# Designing a minibinder for a Fictibacillus DUF1722 protein

The helical site on this DUF1722 domain-containing protein from Fictibacillus mixes positively charged lysines with tyrosine rings and polar side chains. A binder must cover its oily surfaces while leaving the polar groups with partners.

Target sequence: MKKQAQQLWTIQKYNVMAKGYAHYKEVQGLLREASAEEDFAAVIEKIQYFEQLKYEKKAVINTLEHIWGYFKKQAEVEEKEAFFAALEEYRKNGDDFSSKPPAAPVSALHKLLEKYPSSYLEKSAFLKENLADDKLLCQP

The starting design is a 63-residue minibinder that meets the site with two helices: LSDEEIDRYFQEMDRAWDRYLDAWDEYEESGGSSDGVSAEEVDRLFDDYYDALQAYAAALARS

A model of the two together, with the target as the first chain:
Amino acid sequence: MKKQAQQLWTIQKYNVMAKGYAHYKEVQGLLREASAEEDFAAVIEKIQYFEQLKYEKKAVINTLEHIWGYFKKQAEVEEKEAFFAALEEYRKNGDDFSSKPPAAPVSALHKLLEKYPSSYLEKSAFLKENLADDKLLCQP
Amino acid sequence: LSDEEIDRYFQEMDRAWDRYLDAWDEYEESGGSSDGVSAEEVDRLFDDYYDALQAYAAALARS
Repeated sequence: MKKQAQQLWTIQKYNVMAKGYAHYKEVQGLLREASAEEDFAAVIEKIQYFEQLKYEKKAVINTLEHIWGYFKKQAEVEEKEAFFAALEEYRKNGDDFSSKPPAAPVSALHKLLEKYPSSYLEKSAFLKENLADDKLLCQP
Repeated sequence: LSDEEIDRYFQEMDRAWDRYLDAWDEYEESGGSSDGVSAEEVDRLFDDYYDALQAYAAALARS
């Protein structure tokens, strides 16, 4: 079950972080100390439990700031400005809790991923979720 | 690569990520004070993580 837990964590760690930093730290600690098969089964169950929670705005912002690090050295000035403008708008106007990630900053990350691919980030469920406003994804 | 080798790359990546997050948390709590972790140290730790991530991704591709 170790491989399964590690693979699920790769898919879900940014989702868990975006739902609460304390939740992320709990799973990370369990995975660090896990050695027996039942330990890894418990990690999987904990991840699946946290997957059902709503996104929390403060945690989402923190998660987006960490994901930005993947692009900080390659992104053009305009791409950086677009991402942080979307992030700031979400900080001011976004819902405190939501069942979906915010469309504008995540869409900015999608454009960055198209230009600067990351096989690791492409596995992340947080970046694959249905967004709060799908109309932003229809822009050329 | 063997399961054991893939696990070593994962653990190296995971450890580097933890160091980065700990530095980020310290930097945020200190408000960037001269007594704490610098922004440059946070950036360097992210770069260390990114290198370990790329090594793990390459190891997976070979498995």

All structures and binding outcomes here are computed predictions, and none comes from an experiment. Each variant is made from the running best and compared with it. Replaced residues always belong to the binder.

## Gln11 to Asn, Asp18 to Asn, Ala57 to Ile

Q: How do two asparagines in helix 1 and added bulk in helix 2 fare?

A: The variant ranks lower than the start. Asn18 hydrogen-bonds to target Tyr24, giving up aspartate's hydrogen bond to target Gln28 and salt bridge to Arg32. Positions 11 and 57 remain marginal contacts. No replacement can be blamed individually.

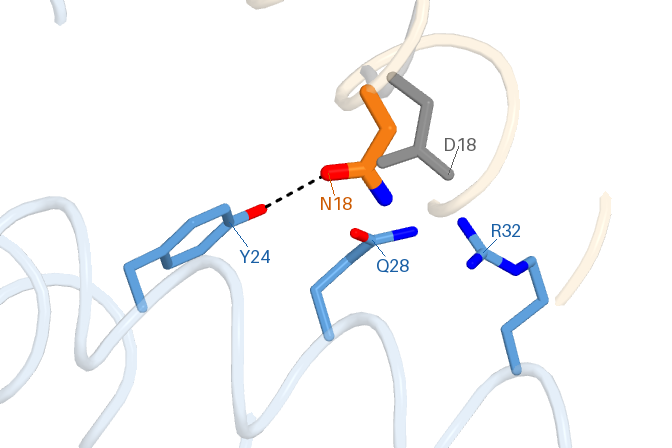
Asp18 to Asn near target Tyr24, Gln28 and Arg32, with the old side chain gray, the new one orange and target residues blue. Here and below, any dashes link polar atoms that lie close in one sampled model; the discussion ignores those that don't recur across predictions.

## Phe10 to His, Phe46 to Tyr, Leu53 to Ile

Q: What happens with more polar rings and differently placed branching?

A: The modelled interface deteriorates sharply. The original residues pack against target Gln6 and Leu31 (position 10), Gly69 and Tyr70 (46), and Tyr70 and Tyr120 (53). The variant cannot be placed reliably, so its contacts are unknown.

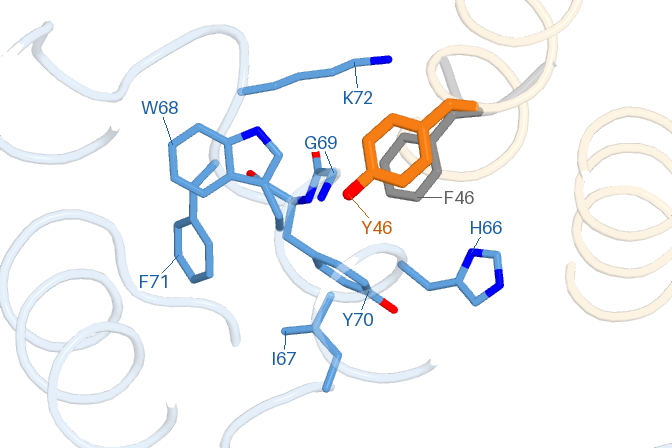
Phe46 to Tyr, overlaid on the earlier pose near target Gly69 and Tyr70.

## Gln11 to Asn

Q: What does shortening this helix 1 amide do alone?

A: It is predicted to be harmful. Gln11 only grazes target Lys2 and Gln6, and Asn11 holds no lasting contact. That explains little, though asparagine's lower helix propensity may matter.

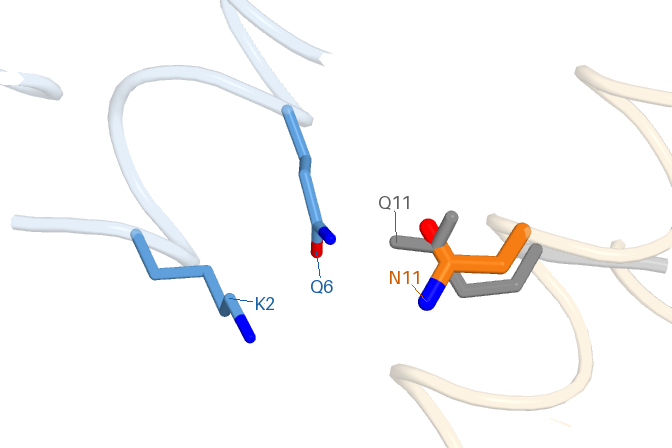
Gln11 to Asn beside target Lys2 and Gln6.

## Phe10 to Tyr, Asp14 to Leu, Tyr49 to Leu

Q: How do an added hydroxyl and a leucine in each helix compare?

A: They rank lower. Tyr10 keeps target Gln6 but loses the packing against Leu31, while position 14 remains a glancing contact. Leu49 loses tyrosine's hydrogen bond and packing with target Tyr70, a plausible contributor.

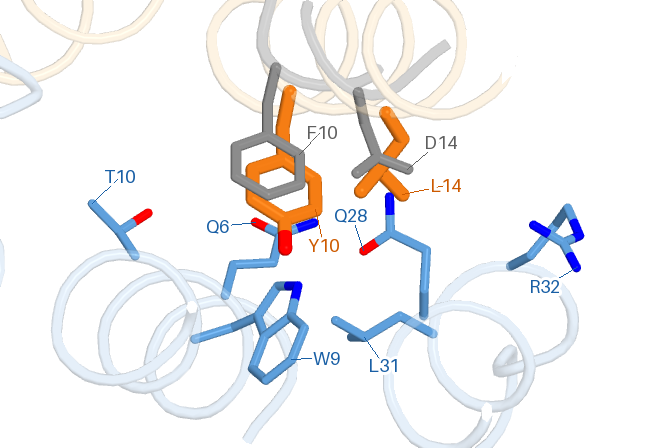
Phe10 to Tyr and Asp14 to Leu near target Gln6, Gln28 and Leu31.

## Trp24 to Thr

Q: What follows from a much smaller side chain here in helix 1?

A: The modelled interface deteriorates. Trp24 lies against target Glu65 and His66, whereas threonine reaches only His66. New contacts from binder Asp14 and Trp17 apparently fail to compensate for the reduced coverage.

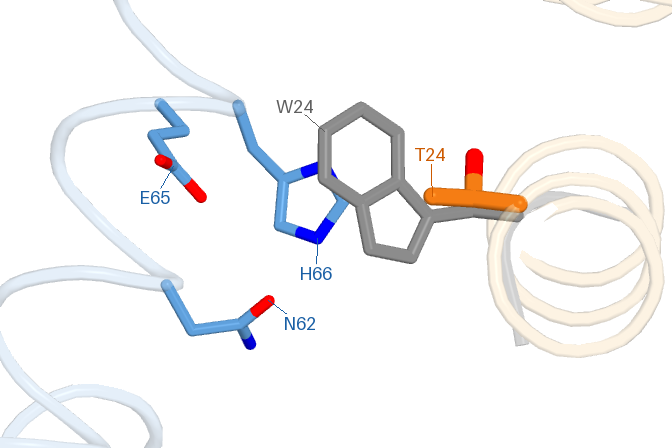
Trp24 to Thr near target Asn62, Glu65 and His66.

## Leu53 to Glu

Q: How does a charge fare at this helix 2 packing position?

A: It is predicted to be harmless, ranking about level, and is not carried forward. Glu53 still rests on target Tyr120 and exchanges packing on target Tyr70 for a hydrogen bond. Gains and losses elsewhere may roughly cancel.

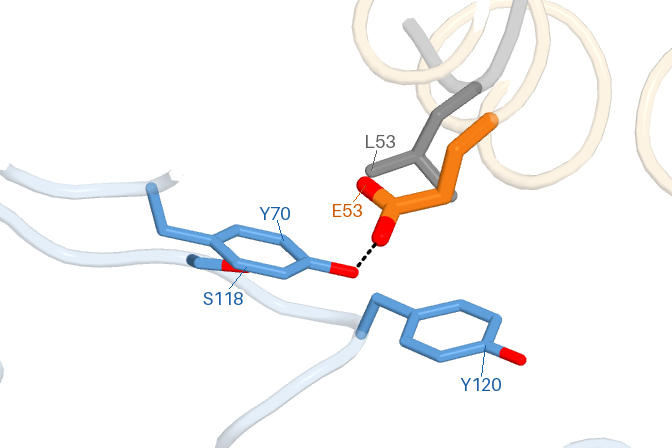
Leu53 to Glu beside target Tyr70 and Tyr120.

## Asp18 to Tyr, Trp24 to Asn, Asp25 to Phe

Q: What if helix 1 trades two acids for rings, and a ring for an amide?

A: The variant ranks far lower, with no dependable binding arrangement. The aspartates originally engage target Gln28, Arg32 and Tyr21, and the tryptophan covers target Glu65 and His66. Their individual contributions cannot be separated.

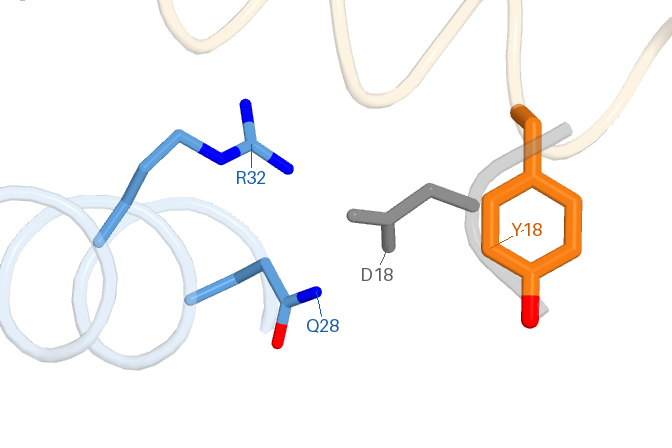
Asp18 to Tyr near target Gln28 and Arg32.

## Met13 to Pro

Q: What does proline do within helix 1?

A: It is predicted to be very harmful, leaving the binder's placement uncertain. Met13 packs against target Tyr120. Proline removes that long side chain and lacks a backbone amide hydrogen, so it probably also disrupts the helix.

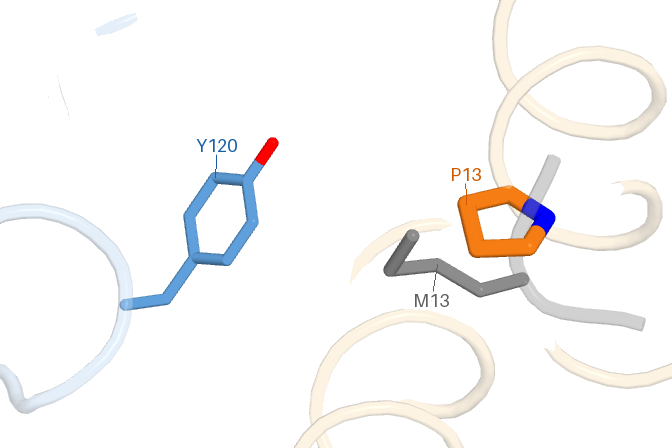
Met13 to Pro beside target Tyr120.

## Gln11 to Asn, Asp25 to Ala, Phe46 to Leu

Q: How does trimming side chains on both helices turn out?

A: The modelled interface deteriorates greatly, and no clear pose emerges. Alanine cannot reproduce Asp25's hydrogen bond to target Tyr21, and leucine lacks the flat ring covering target Gly69 and Tyr70. Either may add to the cost already seen for Asn11.

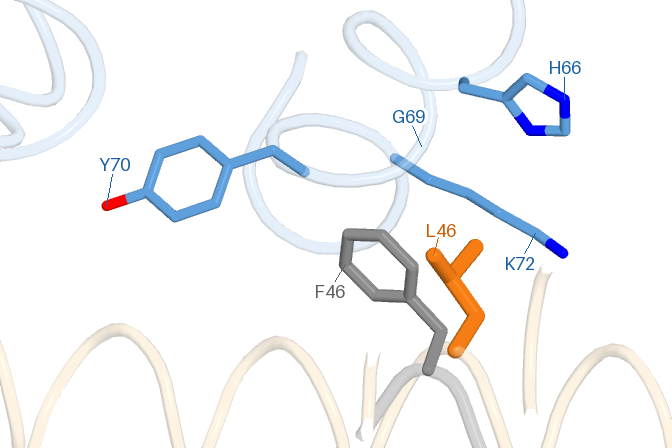
Phe46 to Leu near target Gly69 and Tyr70.

## Asp3 to Tyr, Asp7 to Leu, Asp43 to Gly

Q: What happens when three acids across both helices become neutral?

A: The design ranks much lower and has no trustworthy pose. These aspartates form salt bridges with target Lys3, Lys2 and Lys72, respectively, so lost charge pairing is a likely cause. Glycine may also loosen helix 2.

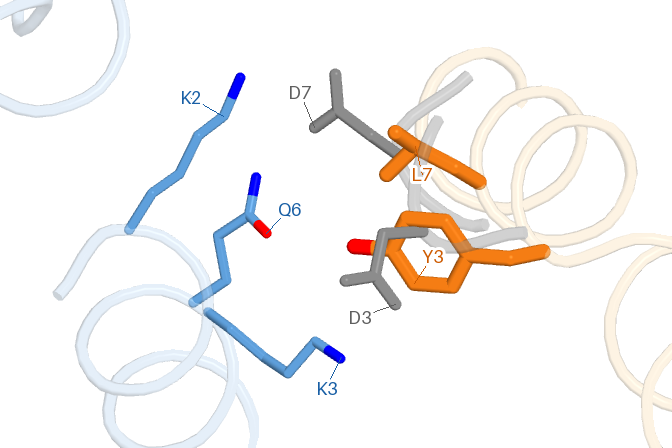
Asp7 to Leu and Asp3 to Tyr near target Lys2, Lys3 and Gln6.

## Asp47 to Trp, Tyr49 to Ile, Tyr50 to Phe

Q: How does a more hydrophobic helix 2 fare?

A: The combination is predicted to be very harmful, and its contacts cannot be assigned. Asp47 originally pairs with target Lys72 and Lys73. Both tyrosines press against target Tyr70, with Tyr49 also hydrogen-bonding to it. Greasier surface apparently cannot substitute for this arrangement.

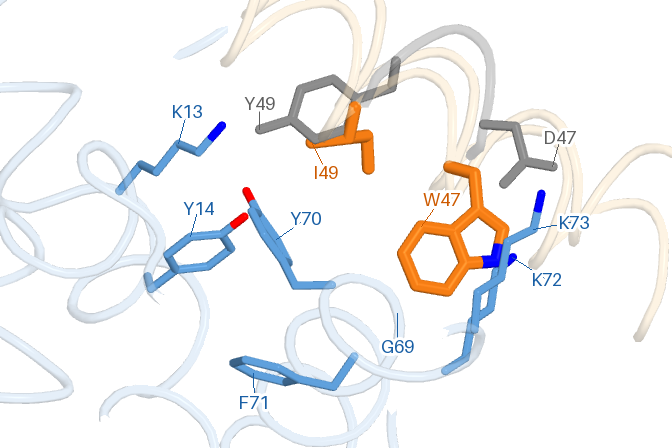
Asp47 to Trp and Tyr49 to Ile, overlaid on the earlier pose near target Tyr70, Lys72 and Lys73.

## Asp7 to Leu

Q: What does this replacement, early in helix 1, do by itself?

A: It ranks lower. Asp7 forms a salt bridge with target Lys2 and a hydrogen bond with target Gln6, while leucine finds no steady partner. The carboxylate seems suited to this polar patch.

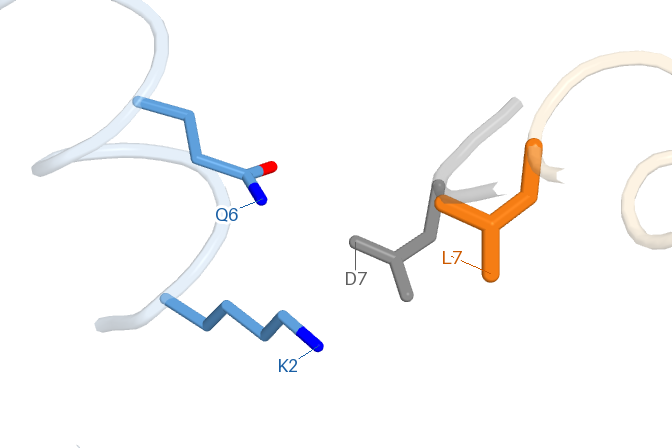
Asp7 to Leu beside target Lys2 and Gln6.

## Leu60 to Phe

Q: What does a ring near the end of helix 2 bring?

A: The modelled interface deteriorates. Leu60 merely brushes target Lys123, whereas Phe60 packs against target Gln7, and binder Tyr49 gains a hydrogen bond to target Lys13. These added contacts do not explain the result.

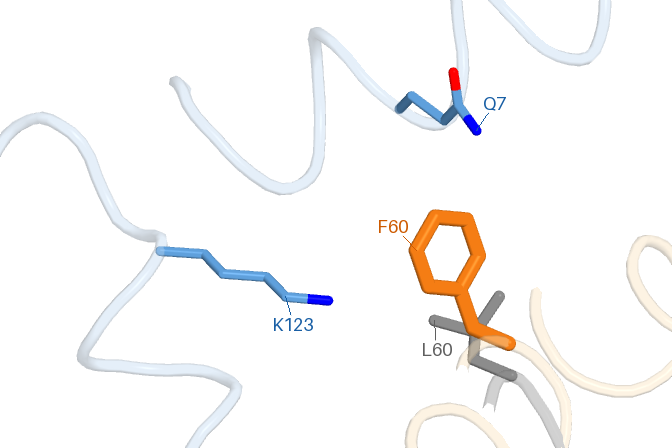
Leu60 to Phe with target Gln7 and Lys123.

## Met13 to Tyr, Phe46 to Leu, Leu53 to Arg

Q: What comes of reshaping the hydrophobic residues facing target Tyr70 and Tyr120?

A: The variant ranks far lower and cannot be positioned with confidence. Tyr13 may crowd target Tyr120, Leu46 lacks the ring that meets target Tyr70, and Arg53 brings positive charge toward a lysine-rich site. Any could contribute.

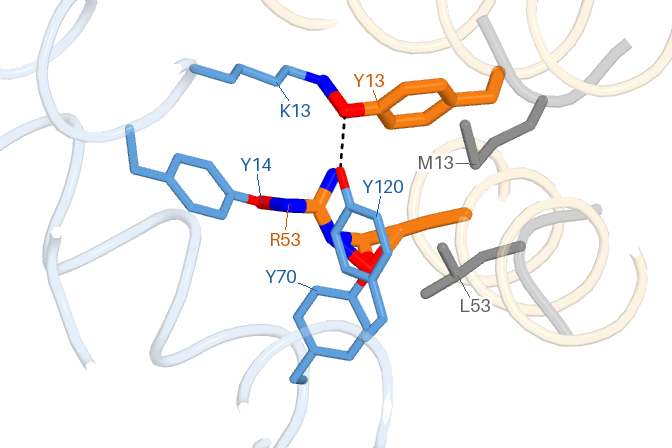
Leu53 to Arg and Met13 to Tyr near target Lys13, Tyr70 and Tyr120.

## Asp14 to Ser

Q: How does a small hydroxyl compare with an acid midway along helix 1?

A: The modelled interface improves, and this variant succeeds the start as the running best. Asp14 only skims target Trp9, while Ser14 hydrogen-bonds to target Gln28. That bond or the removed charge may outweigh losses elsewhere: binder Leu21 leaves target Met17, and binder Asp47 leaves target Lys72.

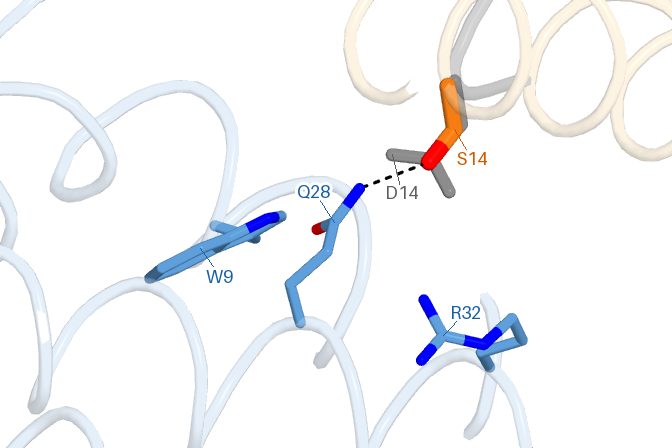
Asp14 to Ser near target Trp9, Gln28 and Arg32.

## Asp3 to Glu, Tyr20 to Asn, Phe46 to Val

Q: What follows from lengthening an acid and removing a ring from each helix?

A: The variant ranks far below the running best, with its placement unresolved. Glu3 retains the charge that pairs with target Lys3. Likelier causes are losing Tyr20's packing and hydrogen bond with target His66, and Phe46's cover of target Gly69 and Tyr70.

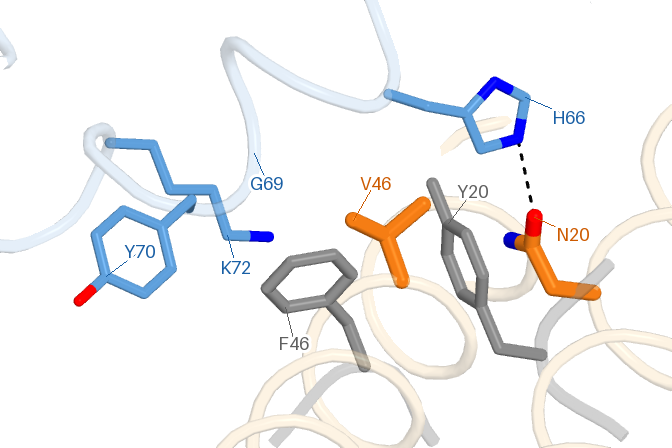
Phe46 to Val and Tyr20 to Asn near target His66, Gly69 and Tyr70.

## Leu21 to Glu, Asp47 to Arg, Leu53 to Met

Q: How do a new acid, a charge reversal and a flexible hydrophobe combine?

A: Together they are predicted to be harmful. Glu21 leaves target His66 and hydrogen-bonds to target Tyr21 and Tyr24, while Met53 preserves leucine's contacts. Arg47 turns a salt bridge with target Lys73 into probable repulsion, and binder Ser14 loses its hydrogen bond.

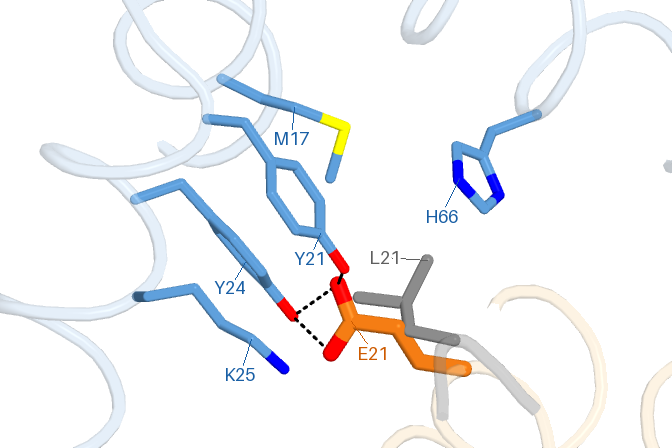
Leu21 to Glu near target Tyr21, Tyr24 and His66.

## Ser14 to Asn, Asp18 to Glu, Leu21 to Val

Q: What does resizing side chains on successive turns of helix 1 do?

A: The combination is predicted to be helpful and becomes the running best. Asn14 keeps the hydrogen bond to target Gln28. Glu18 keeps those to target Tyr24 and Gln28 but drops the salt bridge to Arg32. Val21 packs on target Tyr21 instead of Tyr24 and His66.

Elsewhere, binder Trp17 exchanges target Met17 for Lys13, binder Trp24 gains a hydrogen bond to target Asn62, and binder Phe10 leaves target Leu31. The helix may sit better overall, but no single replacement can take the credit.

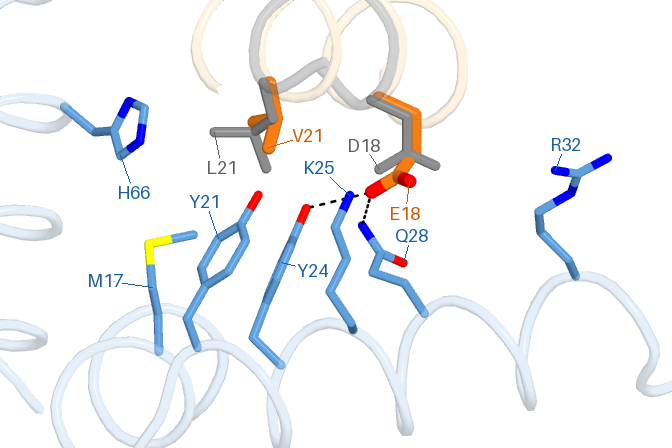
Asp18 to Glu and Leu21 to Val near target Tyr21, Tyr24, Gln28 and Arg32.

## What this target wants from a binder

The overall best design carries Asp14 to Asn, Asp18 to Glu and Leu21 to Val. It ranks far higher than the start, and its interface is predicted with confidence.

Final sequence: LSDEEIDRYFQEMNRAWERYVDAWDEYEESGGSSDGVSAEEVDRLFDDYYDALQAYAAALARS

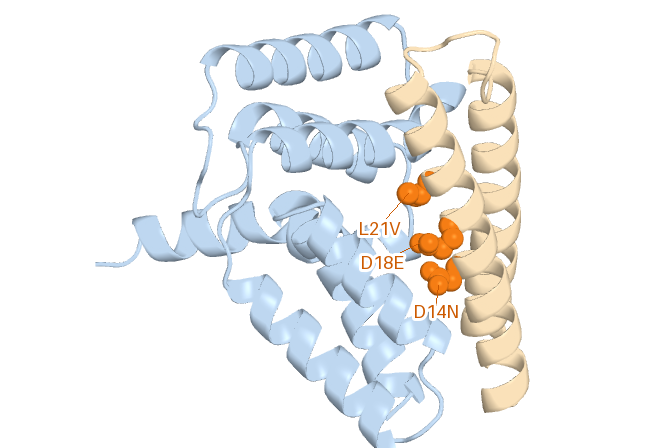
The final complex, with the target pale blue, the binder pale orange and side chains that differ from the start as orange spheres.

The predictions favor an aromatic core flanked by acids. Binder Trp17, Tyr20 and Trp24 gather around target His66, while binder Phe46, Tyr49 and Tyr50 meet target Tyr70 and binder Phe10 covers target Gln6. Every variant replacing Phe46 ranks far lower, although none changes it alone. Binder Asp3, Asp7, Asp22, Asp25, Asp43 and Asp47 pair with target lysines.

The higher-ranked designs have a small, neutral hydrogen-bonding residue at binder position 14, facing target Gln28. The best combines this with glutamate at 18 and compact, hydrophobic valine at 21. Binder position 53 tolerates leucine or glutamate, both packing on target Tyr120.

The predictions argue against shrinking the core rings, neutralizing or reversing the lysine-facing acids, and putting proline inside helix 1. They also disfavor binder Asn11 and Phe60, so even positions at the fringe of the interface need care.